# Substitutions in a minibinder against a Nitrobacter MIP18 family-like protein

The target is a MIP18 family-like domain-containing protein from Nitrobacter.

Target sequence: MMDDANIAGTESVSPVGADAADAVNRPPSIPTDEMERMGEGIVGALKTVYDPEIPADLYELGLIYKIIIDDDRMVNIEMTLTSPACPSAAELPGQVKNAVAGVSGVRDAKVAIVWEPPWDPSRMSDEARTVLNMW

Starting binder sequence: PEEEEELRNLEFYLYLPADEGGRRKLVIVRNPHIREFLRELGVEVSEGDSLLELYRKLLEKGEEMEKENPDARFRVRR

All structures and outcomes here are computed predictions, not experimental measurements.

## Tyr15Met + Pro32Thr

Binder Tyr15, in strand 1, rests on target Thr32, Met35 and Glu36 and hydrogen-bonds to that glutamate. Binder Pro32, in a loop, has no lasting contact. Would Tyr15Met + Pro32Thr make predicted binding worse or better?

Result: Better, and this mutant becomes the working design. Met15 still covers target Thr32 and Met35, while the new threonine lies against target Arg123 and hydrogen-bonds to it through its backbone. Replacing proline may let the loop engage, though either substitution could be responsible.

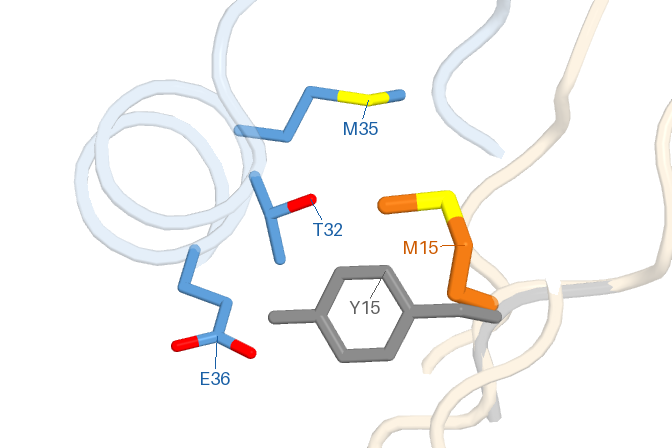
Tyr15Met beside target Thr32, Met35 and Glu36, with the old side chain gray, the new one orange and target residues blue. These views use one predicted model apiece and draw its polar contacts as dashes; the text follows the consensus of the predictions, so the two can differ.

## Met15Phe

Binder Met15 touches Thr32 and Met35 on a target helix. Does Met15Phe improve predicted recognition of the target?

Result: No; recognition is about the same, and the working design keeps Met15. The ring also reaches target Glu36, but binder Leu26 loses its contact there, so the extra bulk may merely redistribute packing.

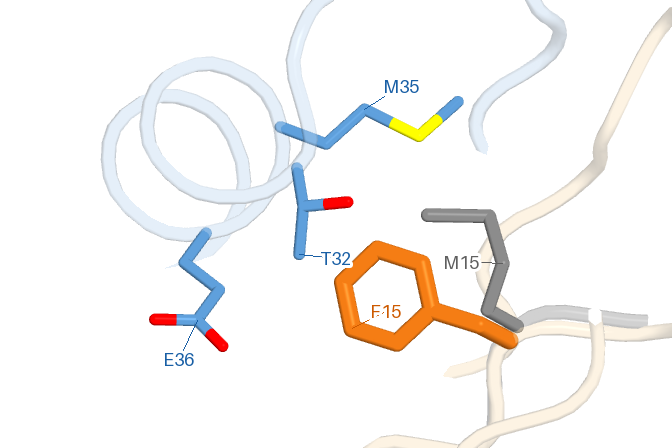
Met15Phe with target Thr32, Met35 and Glu36.

## Ile28Trp + Arg30Lys + Arg77Asn

In binder strand 2, Ile28 touches target Gly39 and pairs backbones with Ile67, while Arg30 contacts target Tyr59. In strand 3, Arg77 forms a salt bridge with target Glu40. Is modelled binding enhanced by Ile28Trp + Arg30Lys + Arg77Asn?

Result: No, diminished. Trp28 adds contacts with target Glu40, Val43 and Tyr59, and Lys30 stays against Tyr59, but Asn77 loses the bridge. That loss or tryptophan's bulk may outweigh the wider contact.

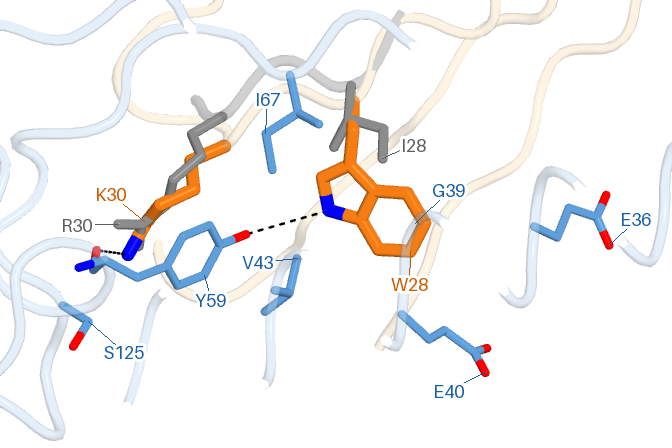
Ile28Trp and Arg30Lys with target Gly39, Glu40, Val43, Tyr59 and Ile67.

## Arg24Glu + Lys25Arg

Binder loop residue Arg24 hydrogen-bonds to target Ile30 and Thr32 and pairs with Asp71. Its strand 2 neighbor Lys25 touches target Ile68 and bridges to Asp70. What's the predicted binding verdict on Arg24Glu + Lys25Arg?

Result: Unfavorable: much weaker binding. Glu24 keeps only backbone hydrogen bonds to target Asp71, and Arg25 touches Asp70 without a salt bridge. Binder Arg8 also loses its bridge to target Asp126. A negative charge probably suits this run of aspartates poorly.

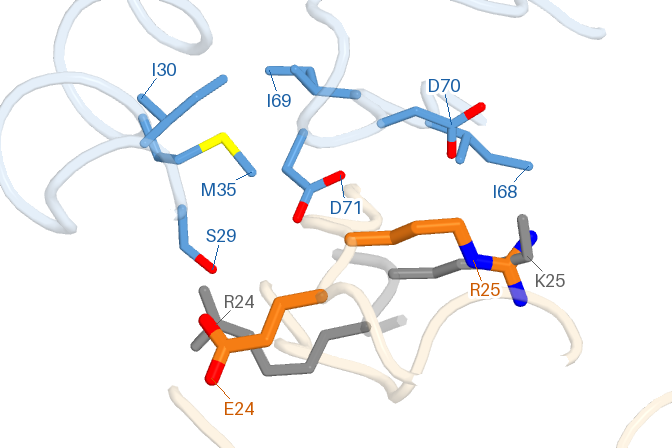
Arg24Glu and Lys25Arg with target Ile30, Ile68, Asp70 and Asp71.

## Glu11Thr + His33Tyr

Binder Glu11, in strand 1, leans on and hydrogen-bonds to target Tyr59. Binder loop residue His33 touches target Tyr65 and Pro117. Is Glu11Thr + His33Tyr predicted to render the binder less effective?

Result: No, more effective, and both substitutions join the working design. Thr11 preserves the hydrogen bond, and Tyr33 extends its packing to target Lys66. The larger ring may fill this patch better, and shedding a negative charge may also help against an acidic target.

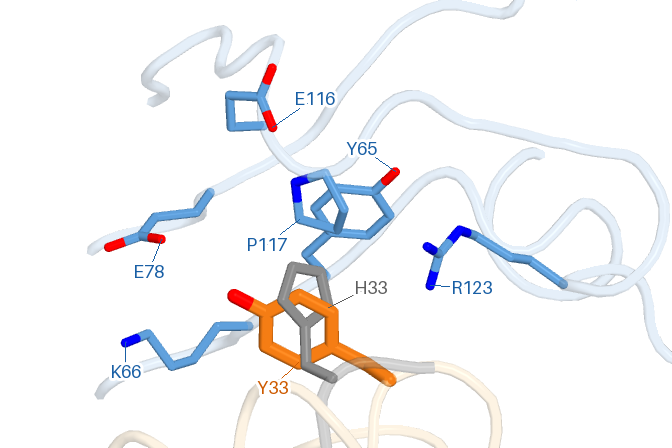
His33Tyr with target Tyr65, Lys66 and Pro117.

## Leu10Ala + Ala18Pro + Phe74Leu

Binder Leu10 and Ala18 lie in loops and Phe74 in strand 3, all without persistent target contact. Does Leu10Ala + Ala18Pro + Phe74Leu weaken or strengthen computed binding?

Result: It strengthens it, and all three are carried forward. The new residues do not engage the target either, so contacts leave the gain unexplained. An effect on the binder's own shape is possible.

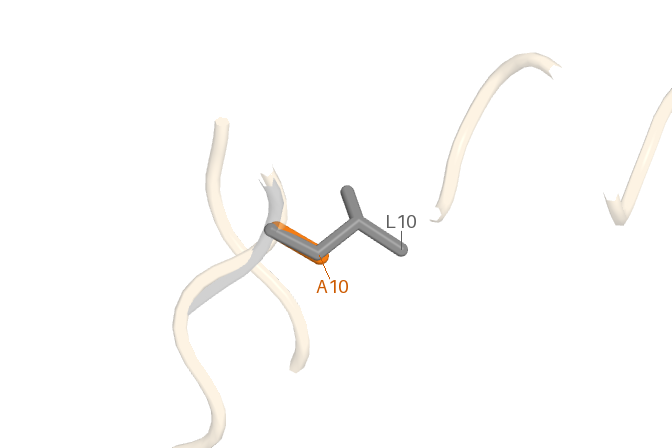
Leu10Ala, with no target residue near enough to draw.

## Glu36Arg + Arg73Glu

Binder Glu36, in helix 2, touches target Pro117 and forms a salt bridge with Arg123. Binder Arg73, in strand 3, bridges to target Asp33 and Glu36. Would Glu36Arg + Arg73Glu be expected to make binding worse or better?

Result: Far worse. Arg36 hydrogen-bonds to the backbone of target Glu116, but the salt bridges disappear and Glu73 sits near target Glu36. Both reversals probably work against the local charge.

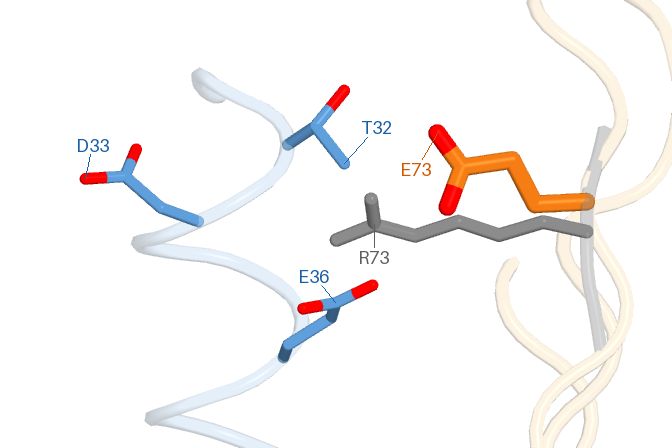
Arg73Glu with target Thr32, Asp33 and Glu36.

## Asn9Ser + Tyr13Phe + Arg24His

Binder loop residue Asn9 hydrogen-bonds to the backbone of target Asp126, and Tyr13, in strand 1, covers target Gly39 and Glu40. Binder Arg24 engages target Ile30, Thr32 and Asp71. Does Asn9Ser + Tyr13Phe + Arg24His confer better modelled recognition?

Result: No; recognition is essentially unaffected, and the working design stands. Ser9 loses contact, His24 retains only backbone bonds to target Asp71, and Phe13 additionally reaches target Glu36. Either the lost bonds matter little or the added packing offsets them.

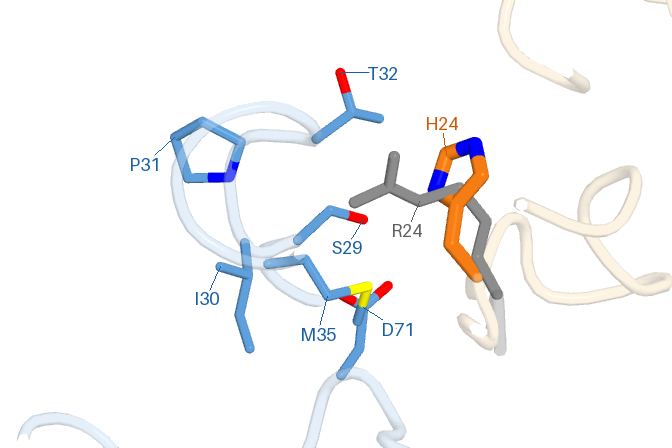
Arg24His with target Ile30, Thr32 and Asp71.

## Arg23Leu

From a binder loop, Arg23 forms a salt bridge with target Asp72. Is predicted binding enhanced in the Arg23Leu mutant?

Result: No, diminished. Leucine settles against target Pro27 and Asp71, but the bridge goes, as does a hydrogen bond from binder Gly21 to target Arg26. Nonpolar contact seems a poor substitute for charge pairing beside this acidic loop.

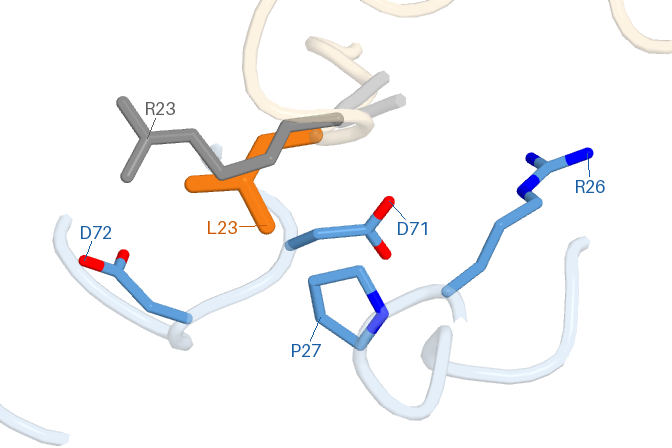
Arg23Leu with target Arg26, Pro27, Asp71 and Asp72.

## Tyr13Ile + Leu26Val

Binder Tyr13 lies over target Gly39 and Glu40. Binder Leu26, in strand 2, nestles among target Met35, Glu36 and Ile69. What's the computed binding verdict on Tyr13Ile + Leu26Val?

Result: Unfavorable: far weaker binding. Ile13 makes no lasting contact, and Val26 keeps only its packing against target Met35 and its backbone bond to Ile69. These shorter, beta-branched side chains probably cannot cover the target helix as fully.

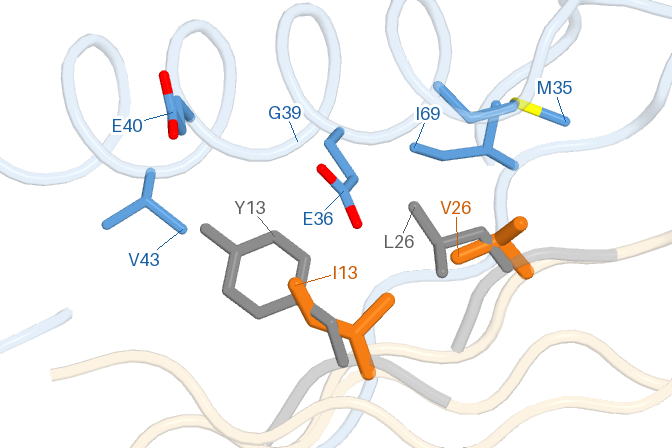
Tyr13Ile and Leu26Val with target Met35, Glu36, Gly39, Glu40 and Ile69.

## Leu26Trp + Val29Phe + Tyr33Ser

Binder Leu26 touches target Met35, Glu36 and Ile69, and Val29, on the same strand, meets target Lys66. Binder Tyr33 rests on target Tyr65 and Pro117. Is Leu26Trp + Val29Phe + Tyr33Ser expected to make binding less effective?

Result: Yes, less effective. Trp26 packs against target Met35 alone, Phe29 only grazes target Tyr65, and Ser33 trades ring packing for a hydrogen bond to that tyrosine's backbone. Binder Met15 also loses its contacts. Crowding along the strand, loss of the tyrosine, or both may be responsible.

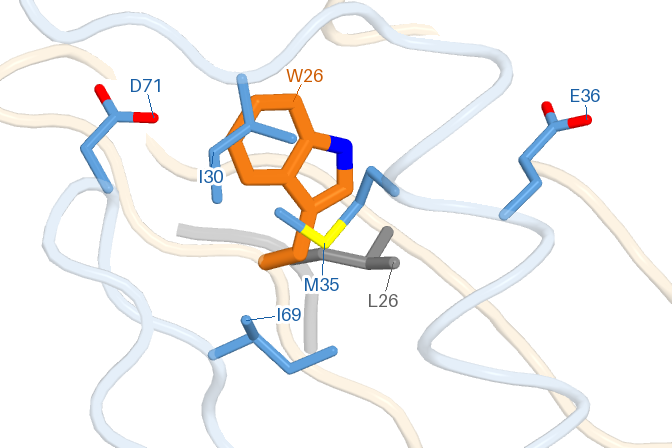
Leu26Trp with target Met35, Glu36 and Ile69.

## Glu36Leu + Arg73Met

Binder Glu36 pairs with target Arg123, and binder Arg73 with target Asp33 and Glu36. Does Glu36Leu + Arg73Met weaken or strengthen predicted binding?

Result: It weakens it greatly. Leu36 touches target Pro117, and Met73 touches target Thr32 and Glu36, but neither can form salt bridges. Since neutral replacements fare badly just as reversed charges do, the original attractions probably matter at one or both positions.

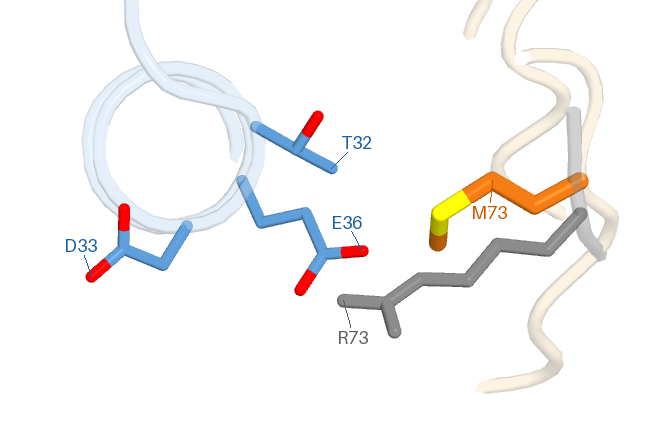
Arg73Met with target Thr32, Asp33 and Glu36.

## Thr32Val + Arg75Leu

Binder Thr32 hydrogen-bonds with target Arg123, and Arg75, in binder strand 3, bridges to target Glu36. Would Thr32Val + Arg75Leu make modelled binding worse or better?

Result: Worse. Val32 sits against target Tyr65 and Arg123, and Leu75 against target Glu36, but the hydrogen bonds and salt bridge vanish. Packing alone apparently does not replace these polar interactions.

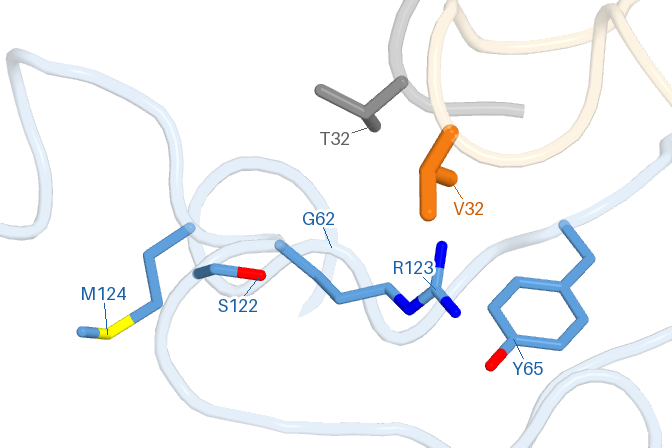
Binder Thr32Val with target Tyr65 and Arg123.

## Arg24Asn + Arg77Gln + Arg78Glu

Binder Arg24 and Arg77 pair with target Asp71 and Glu40 respectively, while the binder's terminal Arg78 has no regular partner. Does Arg24Asn + Arg77Gln + Arg78Glu improve computed recognition?

Result: No, recognition worsens. Asn24 keeps only backbone bonds, Gln77 scarcely reaches target Glu40, and binder Arg23 loses its bridge to target Asp72. Given that histidine at 24 is tolerated in another mutant, the cause may be position 77 or the overall loss of positive charge.

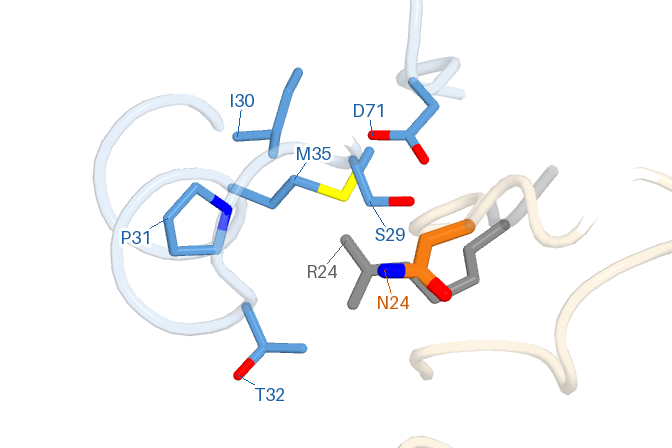
Arg24Asn with target Ile30, Thr32 and Asp71.

## Arg30Lys

Binder Arg30 lies against target Tyr59 and hydrogen-bonds to its backbone. Is Arg30Lys predicted to render the binder less effective?

Result: No, more effective, and Lys30 enters the working design. It gives up the hydrogen bond but contacts target Tyr59, Glu60 and Ser125, suggesting that the slimmer side chain fits better. The earlier setback with this substitution therefore probably stems from Ile28Trp or Arg77Asn.

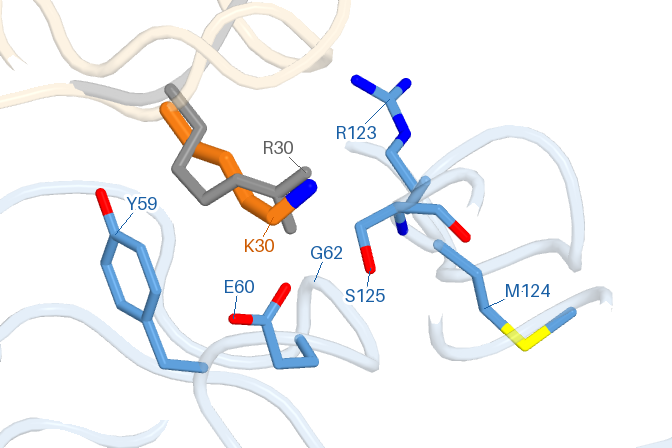
Arg30Lys with target Tyr59, Glu60 and Ser125.

## Arg23Lys + Glu36Tyr

Binder Arg23 bridges to target Asp72, while binder Glu36 touches target Pro117 and bridges to Arg123. Does Arg23Lys + Glu36Tyr weaken or strengthen expected binding?

Result: It weakens it. Lys23 preserves its salt bridge, but Tyr36 keeps only the Pro117 contact, and binder Thr32 loses a hydrogen bond to target Arg123. Disruption around that arginine is the likelier cause, although neither substitution is tested alone.

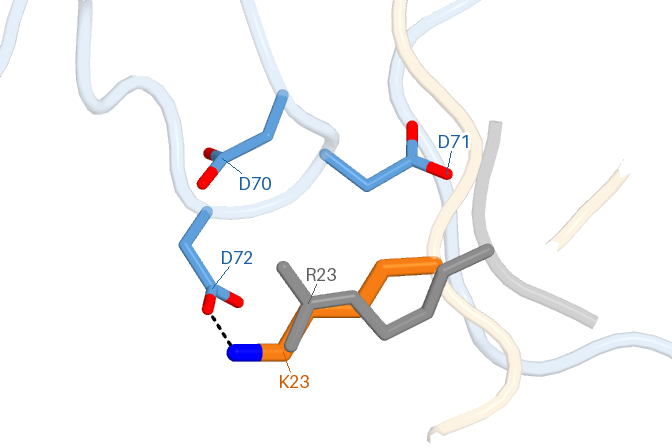
Arg23Lys with target Asp70, Asp71 and Asp72.

## Leu7Val + Arg78Pro

Neither Leu7, in binder helix 1, nor the terminal Arg78 is in sustained contact with the target. Would Leu7Val + Arg78Pro make predicted binding worse or better?

Result: Better, and the working design takes both. Val7 and Pro78 also stay off the interface, so direct contacts offer no explanation.

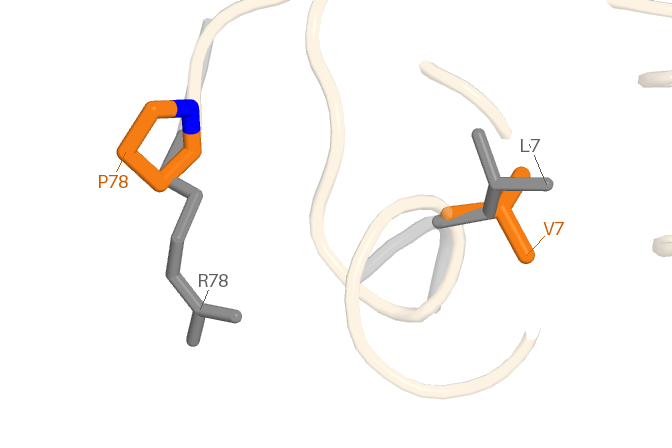
Leu7Val and Arg78Pro, with no target residue near enough to draw.

## Arg8Phe + Arg73Leu

Binder Arg8, in helix 1, forms a salt bridge with target Asp126, as binder Arg73 does with target Asp33 and Glu36. Does Arg8Phe + Arg73Leu confer better predicted recognition?

Result: No, recognition worsens. Phe8 finds no stable partner, and Leu73 merely rests on target Thr32 and Glu36. Lost charge pairing is the likely reason, perhaps compounded by reduced packing from binder Met15 and Leu26.

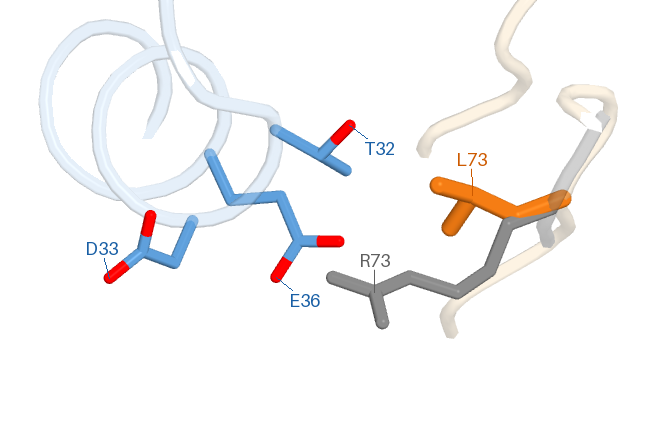
Arg73Leu with target Thr32, Asp33 and Glu36.

## What this target wants from a binder

The best design overall carries Leu7Val + Leu10Ala + Glu11Thr + Tyr15Met + Ala18Pro + Arg30Lys + Pro32Thr + His33Tyr + Phe74Leu + Arg78Pro. It is predicted to bind far better than the starting binder, with a confidently modelled interface.

Final binder sequence: PEEEEEVRNATFYLMLPPDEGGRRKLVIVKNTYIREFLRELGVEVSEGDSLLELYRKLLEKGEEMEKENPDARLRVRP

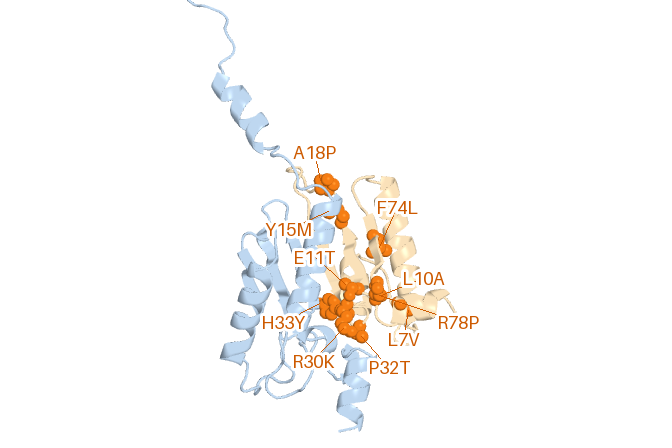
The final complex, with the target pale blue, the binder pale orange and side chains that differ from the start as orange spheres.

The predictions favor a binder strand that pairs with the target's, with medium-sized aliphatic Leu26 and Ile28 bonding backbone to backbone with target Ile69 and Ile67. Alongside, an aromatic residue at binder position 13 and methionine or phenylalanine at 15 cover the target helix. Binder Thr11 and Lys30 suit target Tyr59, binder Thr32 offers hydrogen bonds to target Arg123, and binder Tyr33 spans target Tyr65, Lys66 and Pro117. Of the retained substitutions, only Arg30Lys is shown to help on its own.

Around this core, the predictions favor complementary charges. Binder arginines 8, 23 and 24 face target Asp126, Asp72 and Asp71, while arginines 73, 75 and 77 line the acidic target helix bearing Asp33, Glu36 and Glu40. Binder Glu36 and Glu40 answer target Arg123 and Lys66.

The predictions disfavor mutants that remove the charge at binder positions 23, 36, 73, 75 or 77, put an acid at 24, shorten the side chains at 13 and 26, or load strand 2 with large aromatic rings. Most of these lessons come from combined substitutions, so they are firmer as patterns than as rules for single positions.